Interviewer: What chemical problem does this site on Trichuris ribonuclease UK114 pose for a minibinder?

Designer: It is mostly loop, with nonpolar side chains lying among charged ones and backbone groups available for hydrogen bonding. A binder has to cover the greasy parts without stranding the polar ones. Every structure and effect on binding here comes from computation, not experiment.

Interviewer: The target sequence is MSPPVKKIIFTPEAPKPLGPYSQGVMIDGTLYISGQLGIDPETSNFVGGGADAQCRQALKNIGGILKAAGGNFEHVVKATVFLANMADWPAVNSVYAEFFPKNCPARSALQVGALPKNALVEIEAIAHL

The starting binder is MSSAERLLALARRLGRTVDAELGGRRYKVKAGKDRAVLYEDGEVRLAVILIMGKLMVQVIASEVEIKPVDSLSPEEREEAEALIELAKSILES

This is the structural model for those sequences.
């Protein structure tokens, strides 16, 4: 069996990688999107505000990666939401719902011990185009 | 100094976004400390970015991958250089 051919996805509309990873990897029509933080790709800084503001920016970053791969939010089949504090879940979920208003992807949401750069939220996604 | 290095040096000095209309198309160049991004009709066409200290380029015609400038094929380099010169002229306008 031949090794699968994977395609590396990059966009300047999402934060550039700061380590040995890709923003997205696509193989056989499935796009795996690295966990996104509430970082502005232009400044490389966290957006101001709380977990809801960071969630919005993380989802915008995911949107940029989806677009670079030729997709959109309706192609997302799985999302995982990592929270620094579960108390932020209602505010984060409200923003999340704006990007996934119908035919929602499969989802997990959970609190973790720590997120990179002391982020309040991180979101990863899998899409099928 | 390569053309990509010259664009990035200019972008760092100017640190601004410049809009232009040329040949019936709308262009925008977003210039920053370590990046220059050319948009054509609202879509990314070229990105030159320092990523972990390496000069990286993305040319959007049929490629979505960003790669080191020194890894470009001759054809990729020719297209990138044309777009880099366009971005420079827009920034200098």
């Amino acid at each position: 069996m031949s090794p699968p051919v994977k395609k590396i996805i990059f966009t300047p509309e999402a934060p550039k990688p700061l380590g040995p990873y890709s923003q997205g990897v696509m193989i056989d029509g499935t796009l795996y999107i690295s966990g996104q933080l509430g970082i502005d790709p232009e400044t490389s800084n966290f957006v101001g505000g709380g977990a809801d503001a960071q969630c919005r920016q993380a989802l915008k970053n995911i949107g940029g990666i989806l677009k670079a791969a030729g997709g959109n939010f309706e192609h997302v089949v799985k999302a995982t939401v990592f929270l620094a504090n579960m108390a932020d879940w209602p505010a984060v979920n409200s923003v999340y719902a704006e990007f996934f208003p119908k035919n929602c992807p499969a989802r997990s949401a959970l609190q973790v011990g720590a997120l990179p750069k002391n982020a309040l939220v991180e979101i990863e996604a899998i899409a099928h185009l | 100094m390569s053309s990509a290095e010259r664009l990035l040096a200019l972008a760092r000095r100017l640190g601004r976004t410049v809009d232009a209309e040329l040949g019936g198309r709308r262009y925008k160049v977003k210039a920053g400390k370590d990046r220059a991004v050319l948009y054509e009709d609202g879509e990314v066409r070229l990105a030159v970015i320092l990523i972990m200290g390496k000069l990286m380029v993305q040319v959007i015609a049929s490629e979505v991958e960003i790669k080191p400038v020194d890894s470009l094929s001759p054809e990729e380099r020719e297209e990138a250089e044309a777009l880099i010169e366009l971005a420079k002229s827009i920034l200098e306008s």

How do they meet?

Designer: In the model, the binder lays its strands against the target's Phe10, Pro12 and Lys16, with salt bridges to the target's Glu42 and Lys67. Each variant makes swaps in the parent, the best binder so far, and is compared with it.

Interviewer: Would Arg35Ile/Gly42Gln be a step backward?

Designer: Yes, predicted binding worsens sharply. Arg35, on the binder's third strand, hydrogen-bonds to the backbone of the target's Pro12 and Pro41, which isoleucine's side chain cannot do. The binder's loop residue Gly42 only grazes the target's Lys67. The variant has no reliable placement, and either swap could be responsible.

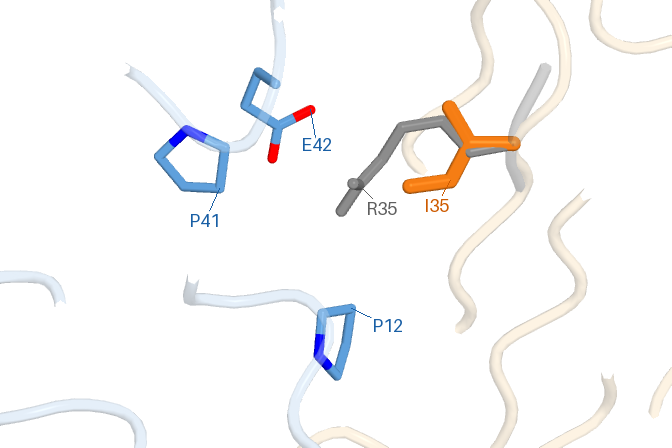
Arg35Ile overlaid on the parent's pose near target Pro12, Pro41 and Glu42, with the old side chain gray, the new one orange and target residues blue. The close-ups each come from a single predicted structure, whose polar contacts are dashed; the description keeps to bonds found in a majority of the models.

Interviewer: Were the binder to carry Arg35Tyr/Glu65Phe, how would it fare?

Designer: Likely far worse than the parent. Arg35 is replaced again, while Glu65, in a loop that brushes the target's Ile8, becomes a bulky aromatic. The model finds no convincing arrangement, and the effects are entangled.

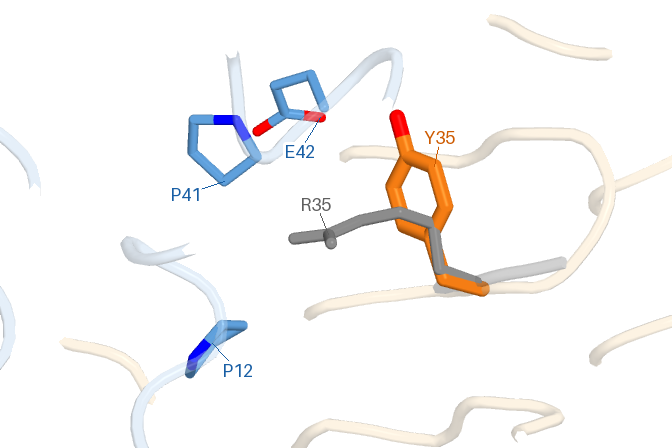
Arg35Tyr overlaid on the parent's pose near target Pro12, Pro41 and Glu42.

Interviewer: Would Arg35Tyr alone hurt the binder's grip?

Designer: Yes, it should weaken it greatly. This swap is enough to leave the docking uncertain. Tyrosine's hydroxyl, on a rigid ring, presumably cannot replace a flexible, charged guanidinium that reaches separate backbone carbonyls.

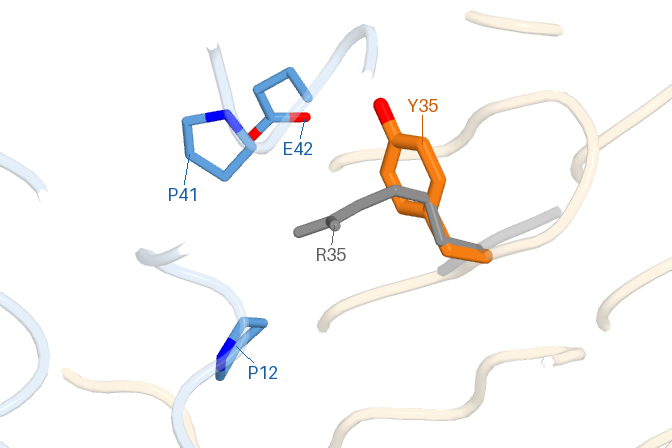
Arg35Tyr alone, overlaid on the parent's pose near target Pro12, Pro41 and Glu42.

Interviewer: Would Ala47Leu set the binder back?

Designer: Yes, predicted binding worsens. Ala47, on the fourth strand, rests against the target's Pro12. With leucine the model cannot place the binder dependably, perhaps because the side chain is too long for that space.

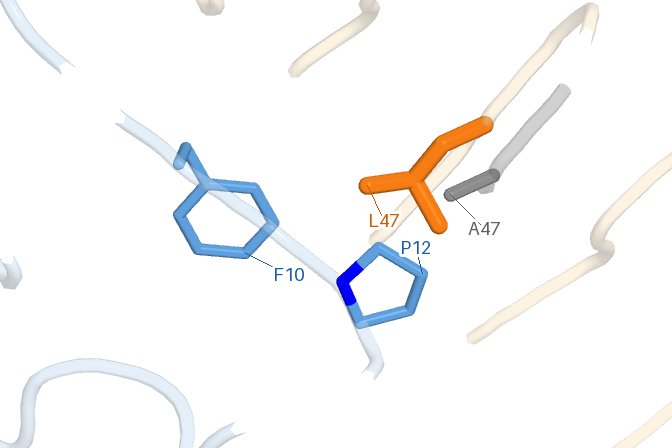
Ala47Leu with target Phe10 and Pro12.

Interviewer: How would a binder with Glu63Asp fare?

Designer: Likely better than the parent, so Asp63 is carried forward. Glu63, in a loop, has no lasting contact with the target, whereas aspartate just reaches the target's Lys7. The shorter acid may sit more favorably near that positive charge, but so faint a contact explains little.

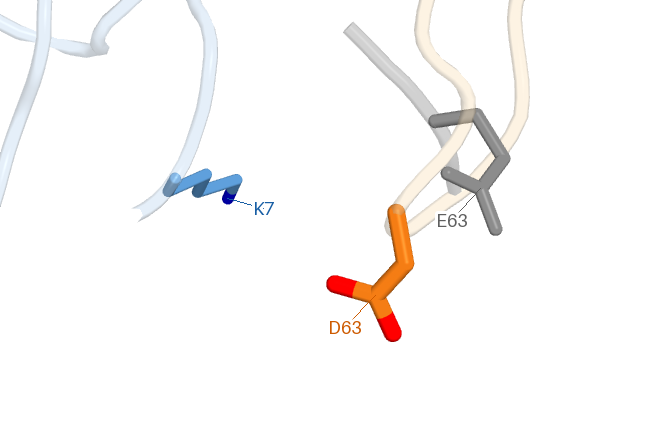
Glu63Asp with target Lys7.

Interviewer: Would Gln58Glu loosen the grip?

Designer: Yes, the model expects weaker binding. Gln58, on the fifth strand, hydrogen-bonds to the backbone of the target's Phe10. Glutamate loses that bond and merely skims target Phe10, Thr11 and Pro12, probably bringing an unwelcome charge to a largely nonpolar patch. A new salt bridge from the binder's Asp34 to the target's Lys16 does not compensate.

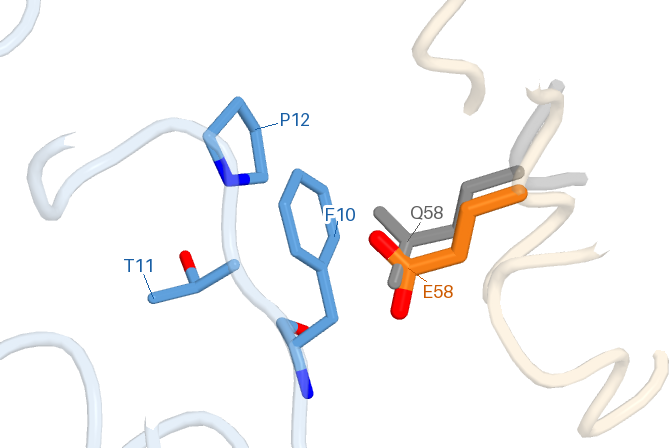
Gln58Glu with target Phe10, Thr11 and Pro12.

Interviewer: Is Ile51Val/Glu65Asp a step backward?

Designer: Yes, predicted binding falls. Ile51, on the fourth strand, lies against the target's Phe10 and Lys16, and the shorter valine keeps only Lys16. Either acid at position 65 just brushes the target's Ile8. Lost cover on Phe10 is a plausible cause, though the swaps are not separated.

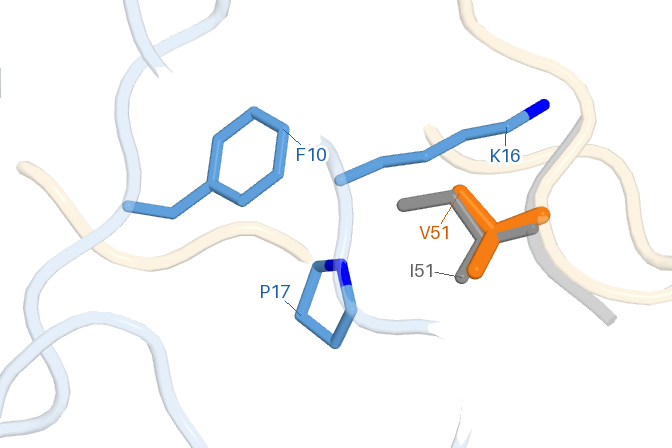
Ile51Val with target Phe10, Lys16 and Pro17.

Interviewer: Were it to carry Ile49Val/Glu65Ala, how would it compare?

Designer: Likely worse than the parent. Ile49, also on the fourth strand, covers the target's Phe10 and Pro12; valine leaves both for Lys16. Ala65 stays marginal beside the target's Ile8. The binder gains an Asp34 salt bridge to target Lys16 and a Tyr39 hydrogen bond to target Glu13. These may not repay the lost nonpolar contact, although the Glu65 swap could contribute too.

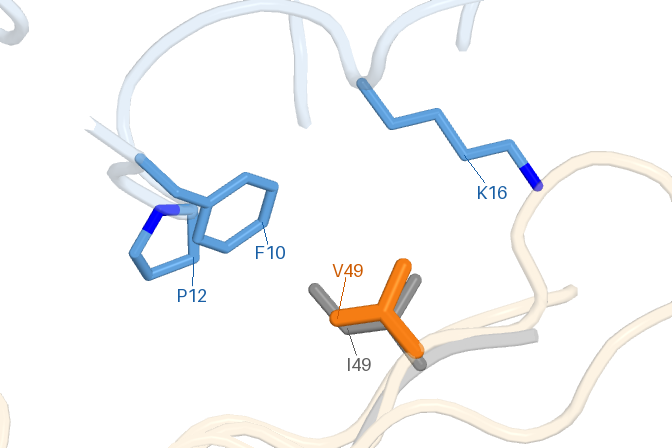
Ile49Val with target Phe10, Pro12 and Lys16.

Interviewer: Would Gln58Met hurt the grip?

Designer: No, predicted binding holds about steady, and the parent stays. Methionine gives up the backbone hydrogen bond but settles against the target's Phe10 and Pro12. That looks like an even trade, whereas glutamate loses the bond and offers little in return.

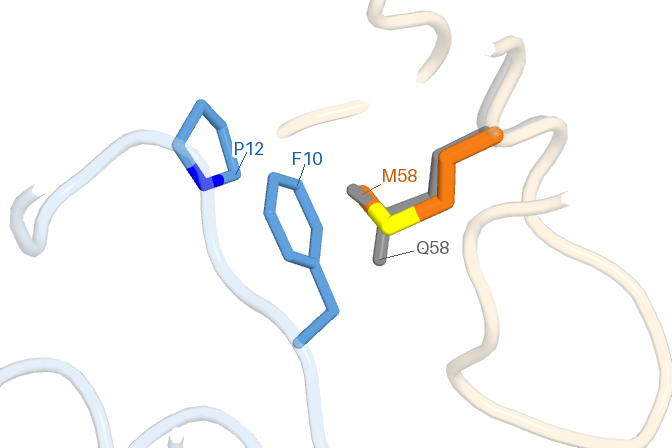
Gln58Met with target Phe10 and Pro12.

Interviewer: Would Arg35Met be a step back?

Designer: Yes, a large one in the predictions. In this parent, Arg35 lies along the target's Glu42 while bonding to the backbone of target Pro12 and Pro41. Methionine is long and flexible but has neither charge nor hydrogen-bond donors, and no clear binding mode emerges. That points to the guanidinium as the part that matters.

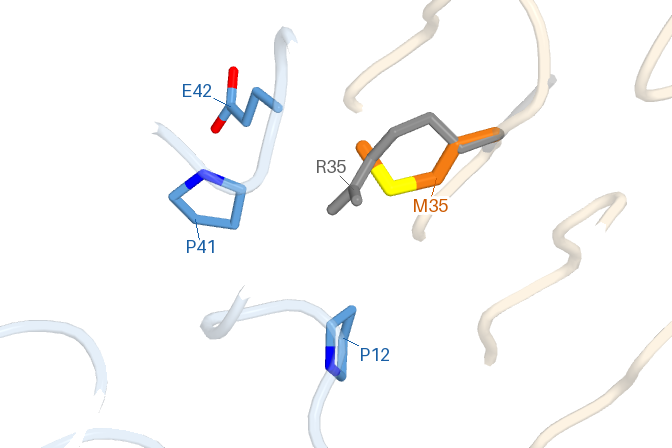
Arg35Met overlaid on the parent's pose near target Pro12, Pro41 and Glu42.

Interviewer: How would Asp34Leu/Val37Asp fare?

Designer: Likely far worse, with no trustworthy pose. The loop residue Asp34 lightly touches the target's Lys16, and Val37, on the third strand, presses against the target's Pro12. The pair removes an acid near a lysine and puts one against a nonpolar ring. Either could be costly.

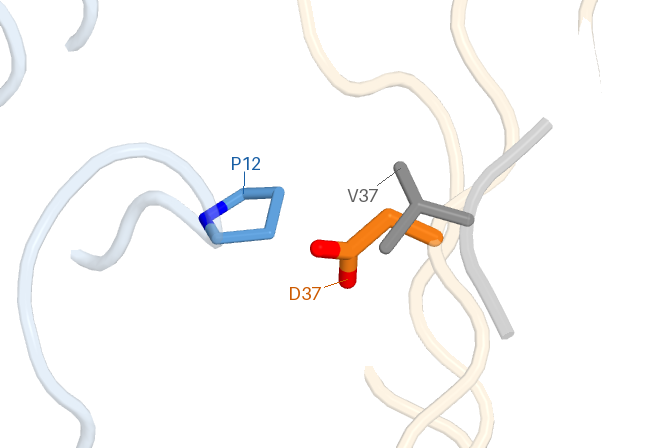
Val37Asp overlaid on the parent's pose near target Pro12.

Interviewer: Would Ala47Val weaken its hold?

Designer: No, it should improve it, and this becomes the parent. Valine keeps the target's Pro12 and adds Phe10. Compact and well suited to strands, it apparently fits where leucine does not. The binder's other contacts shift: Asp34 forms a salt bridge with target Lys16, Ile49 moves from Pro12 to Lys16, and Arg35 loses its Pro12 hydrogen bond and Glu42 contact.

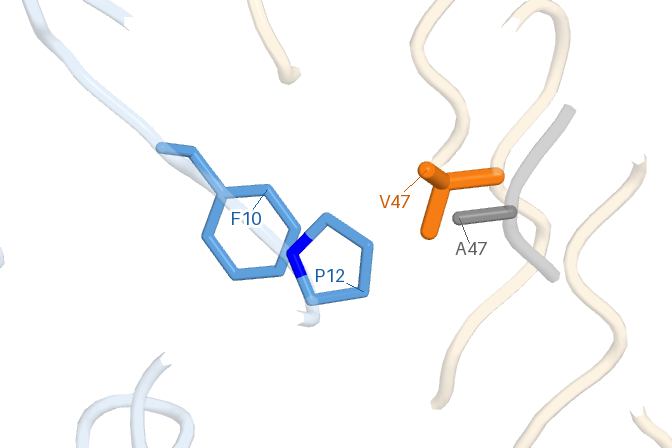
Ala47Val with target Phe10 and Pro12.

Interviewer: Would Ile51Arg/Gln58Glu be a step backward?

Designer: Yes, predicted binding worsens greatly, and the docking becomes uncertain. Ile51 now lies against the target's Phe10 and Pro17, and Gln58 bonds to the Phe10 backbone. Both become charged. Glu58 is unfavorable alone in an earlier parent, and arginine may suit this greasy surface poorly, but their shares are unknown.

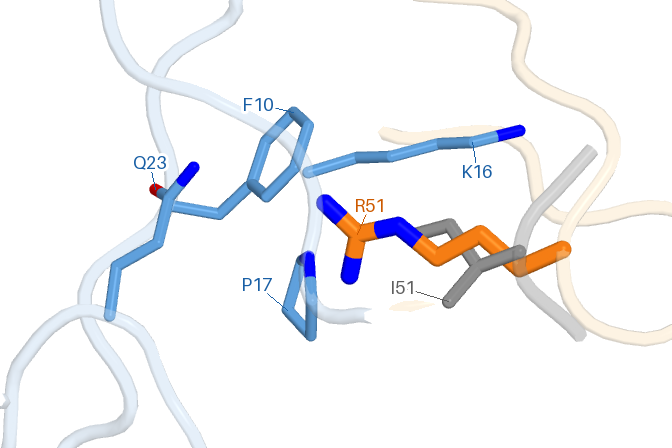
Ile51Arg overlaid on the parent's pose near target Phe10, Lys16, Pro17 and Gln23.

Interviewer: Were the binder to carry Met52His/Glu65Asp, how would it do?

Designer: Likely worse than the parent. Histidine keeps the loop residue Met52's contacts with the target's Leu18 and Gly19, and adds a hydrogen bond to the Gly19 backbone. However, Glu65 in this parent rests against target Lys7 and bonds to the Ile8 backbone, while the shorter aspartate hardly reaches either. The binder's Ile51 also loses target Pro17. The losses may outweigh the new bond, but neither swap is tested alone.

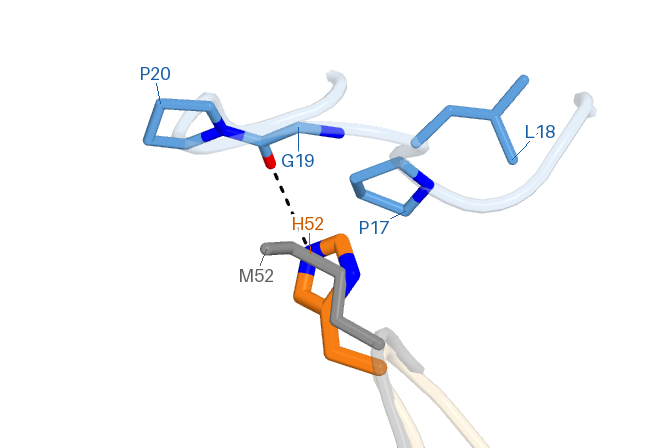
Met52His with target Pro17, Leu18, Gly19 and Pro20.

Interviewer: Would Ile49Leu hurt the grip?

Designer: Yes, the model expects it to weaken. Isoleucine touches the target's Phe10 and Lys16, leucine only Phe10. The binder's Arg35 regains its bond to Pro12, but Asp34 loses its salt bridge and Ile51 loses Phe10. Moving the branch point seems to disturb neighboring side chains in this parent.

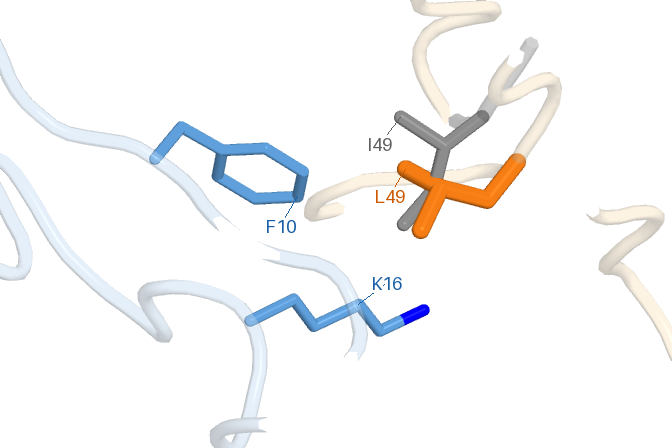
Ile49Leu with target Phe10 and Lys16.

Interviewer: Is Val47Ala/Val64Pro a step backward?

Designer: No, a predicted step forward, and both are kept. Alanine at 47 retains only the target's Pro12. In the loop, Val64 has no stable contact, while proline grazes target Ile8, Ile9, Phe10 and Ala68. The binder's Arg35 and Ile49 regain their Pro12 contacts and Lys30 leans on target Glu42, while Asp34 and Ile49 let go of Lys16. Only Pro64 distinguishes this variant from the earlier Asp63 parent, so it appears to help, perhaps by stiffening the loop.

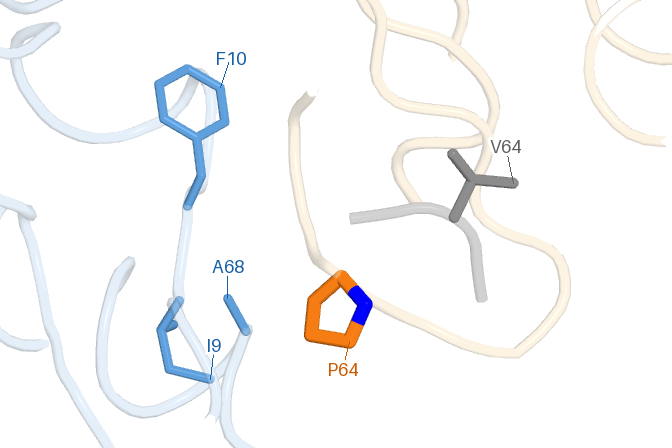
Val64Pro near target Ile9, Phe10 and Ala68, with the old binder laid onto the new pose.

Interviewer: How would Ile49Leu/Ile60Pro fare?

Designer: Likely better, and it becomes the parent. Leucine keeps the target's Phe10 and exchanges Pro12 for Lys16. Loop position 60 makes no persistent target contact with either residue. Leucine's earlier setback comes with Val47 and Val64, so the gain could reflect its new surroundings, a loop shaped by Pro60, or both. The contacts do not settle it.

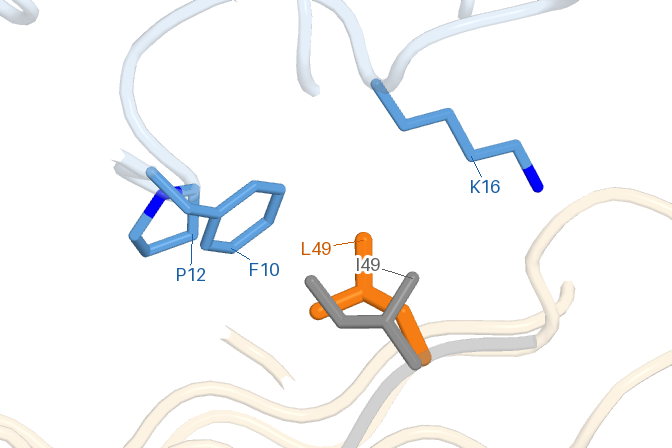
Ile49Leu with target Phe10, Pro12 and Lys16.

Interviewer: Would Ile51Phe hurt the grip?

Designer: Yes, it should weaken it drastically. Ile51 fits against the target's Phe10 and Lys16, and phenylalanine leaves the model without a credible pose. The ring is probably too large and rigid, so being nonpolar is not enough.

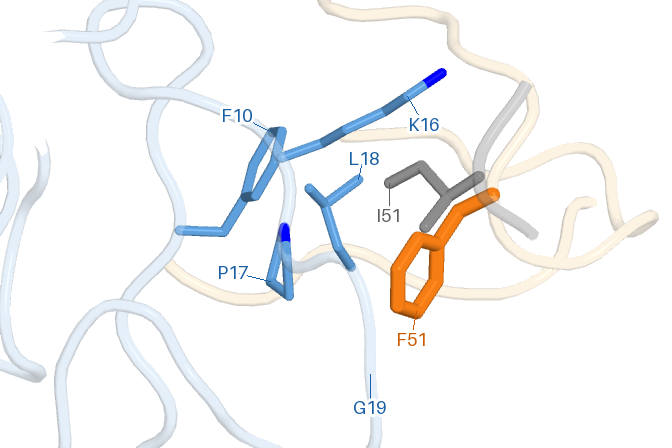
Ile51Phe with target Phe10, Lys16, Pro17, Leu18 and Gly19.

Interviewer: Which design comes out best overall?

Designer: The one carrying Ile49Leu/Ile60Pro/Glu63Asp/Val64Pro, with alanine restored at 47. It is predicted to bind far better than the start, with a confidently modelled interface.

Its sequence is MSSAERLLALARRLGRTVDAELGGRRYKVKAGKDRAVLYEDGEVRLAVLLIMGKLMVQVPASDPEIKPVDSLSPEEREEAEALIELAKSILES

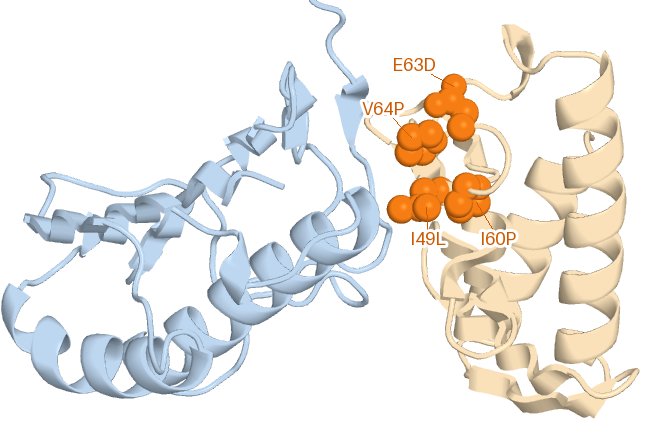
The final complex, with the target pale blue, the binder pale orange and side chains that differ from the start as orange spheres.

Interviewer: So what does this target want from a binder?

Designer: The predictions favor closely fitted aliphatic side chains around the target's Phe10, Pro12 and Lys16. On the binder, that means Val37 and Val44, alanine or valine at 47, isoleucine or leucine at 49 depending on context, Ile51 and Ile66. Met52 extends the cover to target Leu18 and Gly19.

They also favor hydrogen bonds to the target's backbone, above all from Arg35, and from Gln58, although methionine does about as well there. The binder's Leu50 bonds through its backbone to target Lys16, and Lys30 and Glu43 pair with target Glu42 and Lys67, though no variant tests these. The favored loops carry Pro60, Asp63, Pro64 and Glu65, with Pro60's own contribution unresolved.

What to avoid, by these predictions, is replacing Arg35, putting leucine at 47 or phenylalanine at 51, and placing an acid at 58. On the weaker evidence of paired swaps, they also disfavor charges at 37 or 51 and shortening 49 or 51 to valine.